Editing a minibinder against a sigma-70 factor

The target is a sigma-70 family RNA polymerase sigma factor from Gammaproteobacteria.

Target sequence: MKERKTPSLLDKLGRNRRLRHEICAQRERLYRLAWSWSHDQHLAEDLVQETQARALAKLDSLRDEDRLAVWLTRIMANLFRDQFRRQREETGQEMEPVHEETPEEAAGRSQLVQRTREAIAALNDDHRQIITLVDLAGFSYADTALILDVPVGTVMSRLSRARGRLREQLRQVHEEGRVVVPLRKRNSP

Starting binder sequence: MADDFEDEIIIRILKRVIKEMLSPAFFPDDKKFIKLSIKSLNSVEDVLRFADQIFAYEEKIKKKKKK

A model of the two together, with the target as the first chain:
Amino acid sequence: MKERKTPSLLDKLGRNRRLRHEICAQRERLYRLAWSWSHDQHLAEDLVQETQARALAKLDSLRDEDRLAVWLTRIMANLFRDQFRRQREETGQEMEPVHEETPEEAAGRSQLVQRTREAIAALNDDHRQIITLVDLAGFSYADTALILDVPVGTVMSRLSRARGRLREQLRQVHEEGRVVVPLRKRNSP
Amino acid sequence: MADDFEDEIIIRILKRVIKEMLSPAFFPDDKKFIKLSIKSLNSVEDVLRFADQIFAYEEKIKKKKKK
Repeated sequence: MKERKTPSLLDKLGRNRRLRHEICAQRERLYRLAWSWSHDQHLAEDLVQETQARALAKLDSLRDEDRLAVWLTRIMANLFRDQFRRQREETGQEMEPVHEETPEEAAGRSQLVQRTREAIAALNDDHRQIITLVDLAGFSYADTALILDVPVGTVMSRLSRARGRLREQLRQVHEEGRVVVPLRKRNSP
Repeated sequence: MADDFEDEIIIRILKRVIKEMLSPAFFPDDKKFIKLSIKSLNSVEDVLRFADQIFAYEEKIKKKKKK
């Protein structure tokens, strides 16, 4: 019933094997986040691989096994900040569209999808990380604050702004679908 | 493929944004129905079309309140 404060050597060996397995099992979740942050398949793969490598090297630093996902994601967020800074210095690019479609190719359906992709890509890095951590990955506000090393109030305000920008983009798409035929060249400022 | 992966991410984000930003003016039963209806949507286009219906409903509610 009661747990010991000082685990035996056999308990520690079992813990490390379990954690190594769980770190590997987190790959898909980490990759979804990394891809969402970078929109670059190679950077996302490198980020996940380096995250896992650093986690394996630091298993003794993890105090609470129930916090593994938060801990891994914090390591990755720190690495992304370094990779993002390095990428900006090297190319001067902040965001690249992976795929562009013309309206002719995108006969309405893909046009709506493309605008949504563009709205997400137009979020700054801080807002994109917040919305993907909370809304994609399902982390609590407190855990997101730990991951990004910011106050919970900052998480809440950034999340509200990020969601608001996406909601406004959705509303704009809705309003464009309702615009009447004479859109252009009427006497307007 | 890569397009399906991105779409899955977008769908999950959009569904959450819609659920978290439903107008306070909606009745609780309407919010519950909307949240249940979103679960069955499997494409970005379907989610966006559903959002369009939600905005239309919100506009209808706003017209009644201006009176």

The structures and effects described here are a model's predictions, plausible but not verified by experiment.

1. F5V/R12H/E45K/E58D is predicted to be strongly deleterious, so the starting design remains the current lead. Originally, binder F5 rests against target Y31, R32 and W35, and binder R12 against target L136. Binder E45 pairs with target R109, and binder E58 with target R167 and R171. The variant cannot be placed reliably; shrinking the ring or reversing a charge could be responsible.

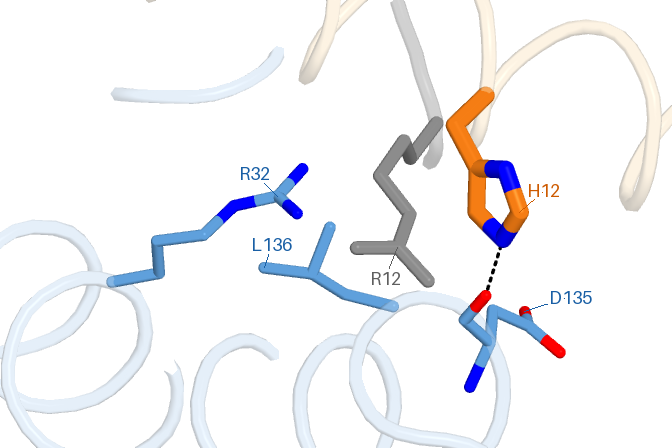
R12H with target R32, D135 and L136, showing the old side chain in gray, the new in orange and target residues in blue. These views use one predicted model apiece and draw its polar contacts as dashes; the discussion ignores those that don't recur across predictions.

2. L48H is predicted to bind more tightly and becomes the current lead. On binder helix 3, the leucine touches only target L112. Histidine keeps that contact, reaches target L170 and V173, and hydrogen-bonds to target T116. Its ring probably suits this site by covering nonpolar surface while offering a partner to the threonine hydroxyl.

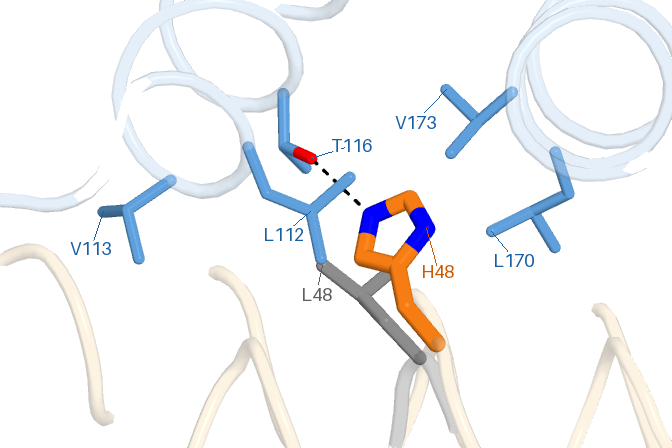
L48H among target L112, V113, T116, L170 and V173.

3. D52A/F55Y is predicted to be deleterious and is dropped. In helix 3, alanine still touches target H174 but loses the aspartate's hydrogen bond to it. Tyrosine preserves the phenylalanine's packing against target L170, R171 and H174 and adds a hydrogen bond to the target R167 backbone. The lost bond may matter more, or the hydroxyl may be costly to bury.

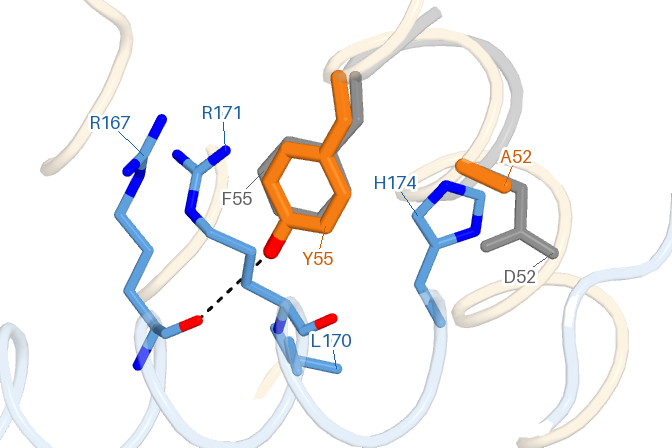
D52A/F55Y beside target R167, L170, R171 and H174.

4. F5M is predicted to be neutral, leaving the current lead in place. Near the start of helix 1, methionine retains the ring's contacts with target Y31 and W35 but not R32. A large, flexible hydrophobic side chain apparently serves this aromatic patch about as well.

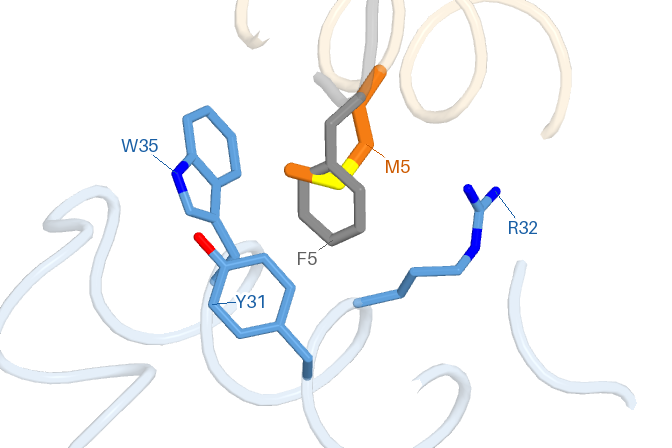
F5M with target Y31, R32 and W35.

5. With M21D, the design is predicted to bind more weakly, and methionine stays. This helix 1 residue lies against target R163 and R167, whereas aspartate trades that packing for a salt bridge to R167. Arginine has a nonpolar stem as well as a charged tip, and covering the stems may be worth more here.

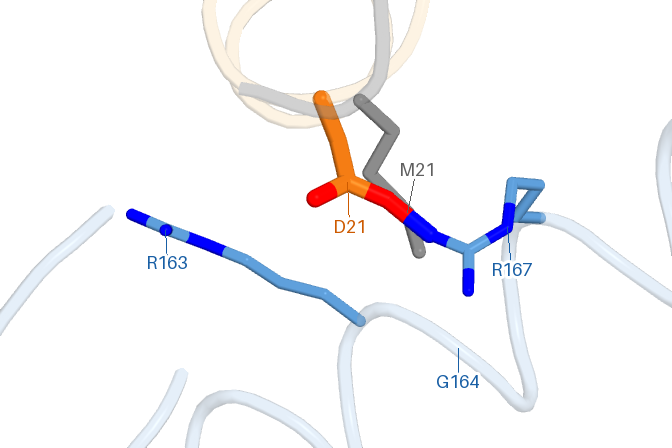
M21D near target R163, G164 and R167.

6. M21H is predicted to be deleterious and is set aside. Histidine touches target R163 and R167 just as methionine does, so the contacts do not explain the loss. Together with the aspartate result, it suggests a preference for a flexible, nonpolar side chain.

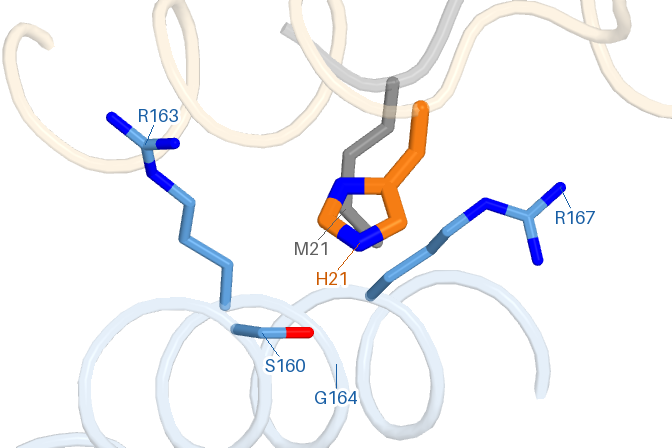
M21H with target S160, R163, G164 and R167.

7. R12K is predicted to be beneficial and is carried forward. Like arginine, lysine at this helix 1 position leans on target L136 and sits near the positive charge of target R32. It adds a hydrogen bond to the L136 backbone, while binder I18 and M21 pick up contacts with target L170 and G164, respectively. These additions plausibly account for the gain.

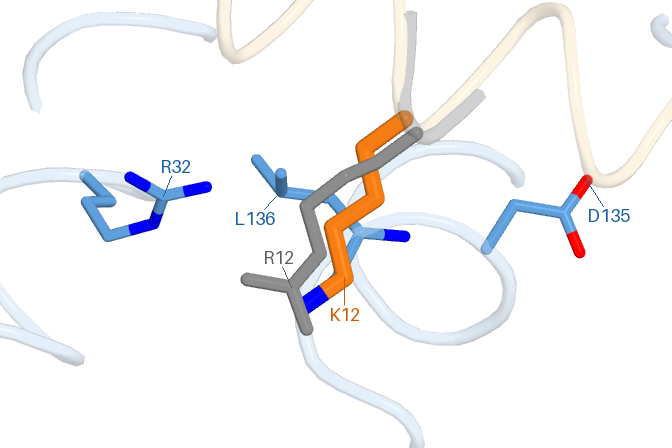
R12K beside target R32, D135 and L136.

8. The variant E58Q/E59R is predicted to bind much more weakly and is discarded. In the current lead, these helix 3 glutamates form salt bridges with target R167 and R178, respectively. No dependable complex emerges for the variant, but neutralizing one acid and making the other positive probably suits this arginine-rich surface poorly.

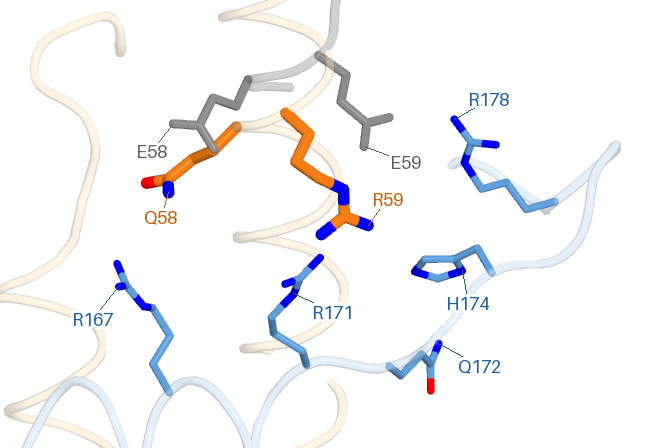
E58Q/E59R with target R167, R171, H174 and R178.

9. E6P/E8K/R16E/E45V is predicted to be strongly deleterious, and the current lead stands. In helix 1, proline loses the salt bridge to target R117, and lysine loses the one to target R32. R16E exchanges repulsion from target R163 for repulsion from target D135. Binder position 45 only grazes the target either way, so the helix 1 edits seem the likelier causes.

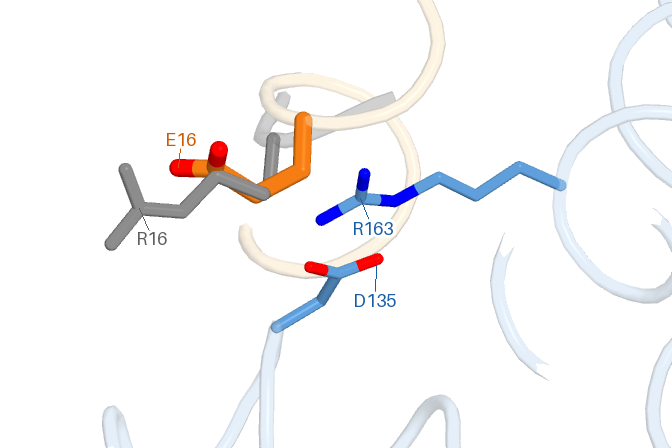
R16E with target D135 and R163.

10. R16G/E20D/D52N/A56I is predicted to bind more tightly, making it the current lead. In helix 1, glycine removes a positive charge near target R163, and aspartate keeps the glutamate's packing there while adding salt bridges to target R163 and R167. In helix 3, asparagine preserves the hydrogen bond to target H174, and isoleucine settles against that histidine, which alanine hardly reached. Better charge matching and packing may both contribute, though no edit is tested alone.

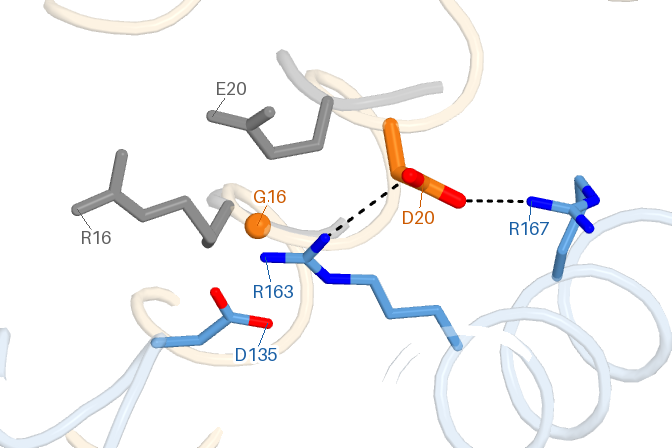
R16G/E20D near target D135, R163 and R167.

11. I18L/V44I is predicted to be beneficial, and both edits are kept. In helix 3, valine touches target L112 and V113, while the larger isoleucine meets target V113 and T116. In helix 1, leucine only brushes target L170, and its predecessor has no stable contact. Elsewhere, binder D7 regains a salt bridge to target R117 as binder E8 loses one to target R32. The gain may reflect a subtle reseating of the binder.

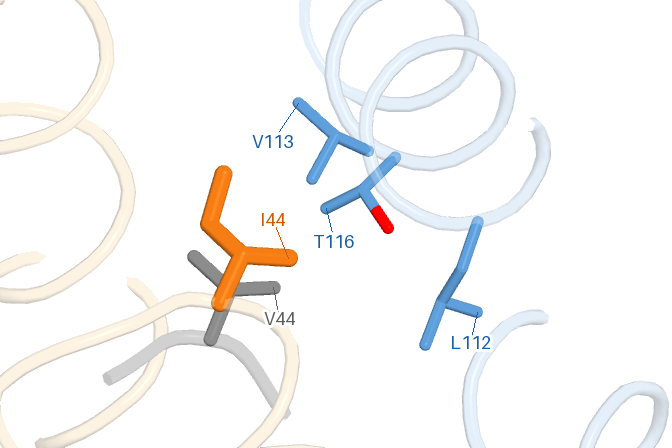
V44I beside target L112, V113 and T116.

12. Carrying F5H/E6K/D7L/I44Q, the design is predicted to bind far more weakly, so none of these edits is retained. They remove the acids paired with target R117 and put polar side chains where binder F5 meets target Y31 and W35 and binder I44 meets target V113 and T116. Any of this could hurt, but the new arrangement is too uncertain to interpret.

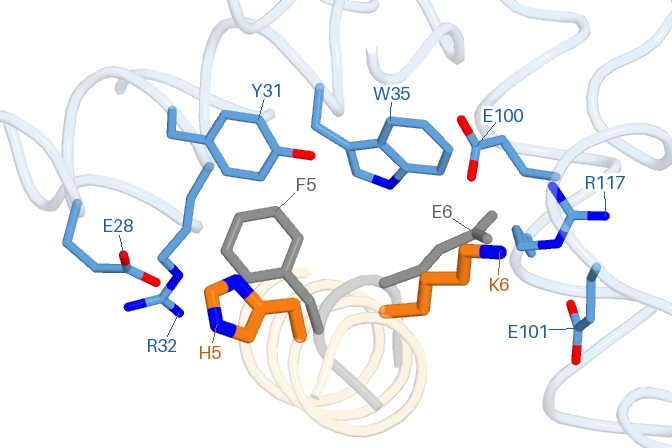
F5H/E6K with target residues including Y31, R32, W35 and R117.

13. F5Y/I13R/A51F/F55H is predicted to be highly deleterious and is dropped. In the current lead, binder I13 touches target I131, binder A51 and F55 meet target L170, and binder F5 covers the aromatic patch. The variant has no trustworthy placement. A charge at a hydrophobic site, or a bulky ring replacing alanine, could disrupt the fit.

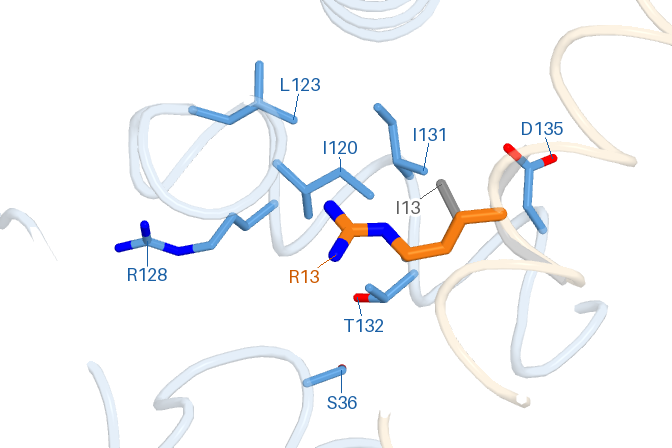
I13R among target residues including I120, R128, I131 and D135.

14. E8S/I13L/L18Y/E59V is predicted to bind much more weakly, leaving the current lead unchanged. In helix 1, serine gains a hydrogen bond to target R32 and tyrosine fuller contact with target L170, but position 13 shifts from target I131 to T132, D135 and L136. In helix 3, valine gives up the salt bridge to target R178, along with repulsion from target E175. The lost I131 and R178 contacts may outweigh the gains.

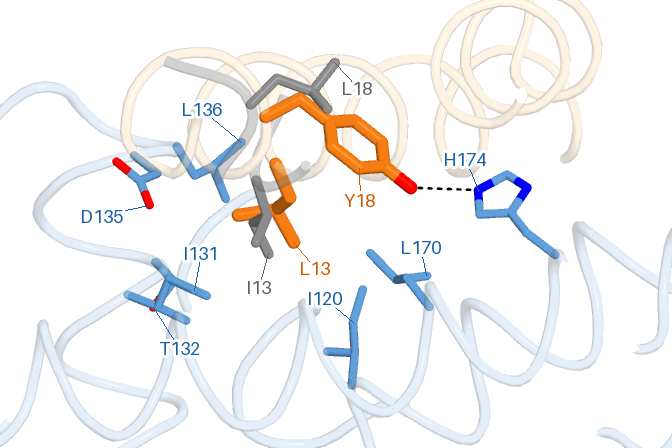
I13L/L18Y with target residues including I131, T132, D135, L136 and L170.

15. K35E is predicted to be neutral and is not adopted. Neither side chain at this position on binder helix 2 makes lasting contact with the target, which probably explains why the charge reversal is tolerated.

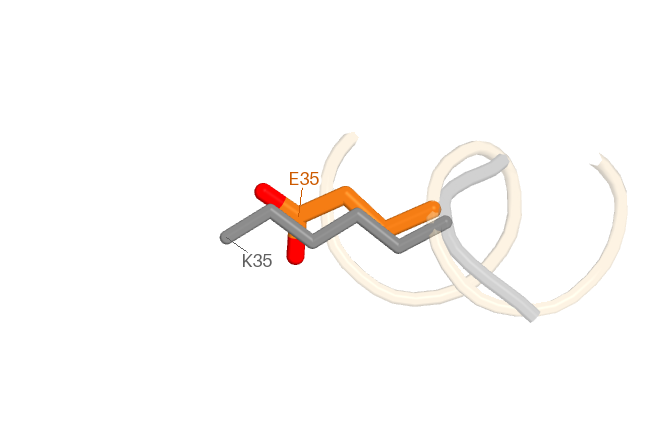
K35E, with no target residue close enough to draw.

16. D7N/E59D is predicted to leave binding about the same, so the current lead holds. In helix 1, asparagine replaces the salt bridge to target R117 with a hydrogen bond. In helix 3, the shorter aspartate scarcely reaches target R178, the glutamate's partner, but also escapes repulsion from target E175. Neither salt bridge appears indispensable.

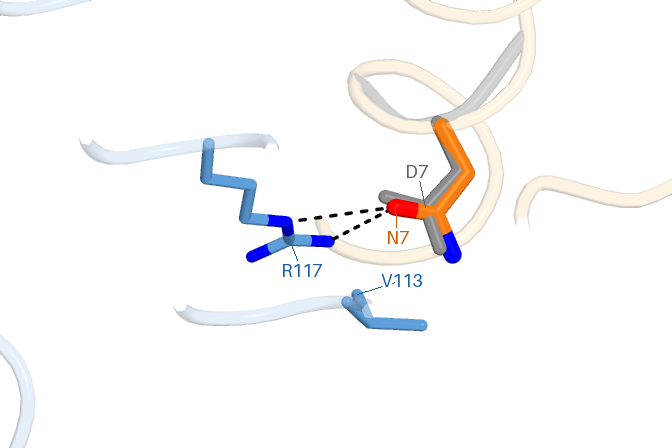
D7N near target V113 and R117.

The best design overall is variant 11, which carries R12K/R16G/I18L/E20D/V44I/L48H/D52N/A56I and is predicted to bind far more tightly than the start, with a confidently modelled interface.

Final binder sequence: MADDFEDEIIIKILKGVLKDMLSPAFFPDDKKFIKLSIKSLNSIEDVHRFANQIFIYEEKIKKKKKK

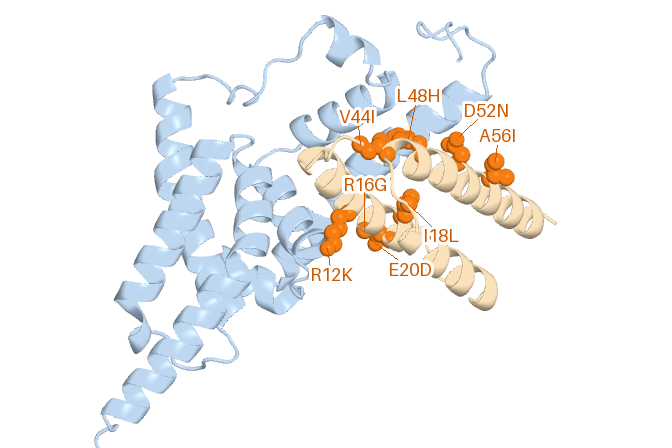
The final complex, with the target pale blue, the binder pale orange and side chains that differ from the start as orange spheres.

The predictions favor a hydrophobic face on binder helices 1 and 3, bordered by acids. On helix 1, that means phenylalanine or methionine at position 5 against target Y31 and W35, isoleucines at 9, 10 and 13 against target L136, I120 and I131, and methionine at 21 along target R167. Lysine is preferred to arginine at binder position 12. On helix 3, the clearest preference is histidine at 48, which combines packing with a hydrogen bond to target T116. Binder I44, A51, F55 and I56 supply further packing, and binder N52 hydrogen-bonds to target H174, though their evidence comes only from combined edits.

Around that face, the predictions favor acids at binder positions 6, 20 and 59, opposite target R117, R163 and R178, although some peripheral salt bridges seem expendable. They disfavor aspartate or histidine at binder position 21, and the largest losses accompany combinations that turn interface acids positive or replace binder I13.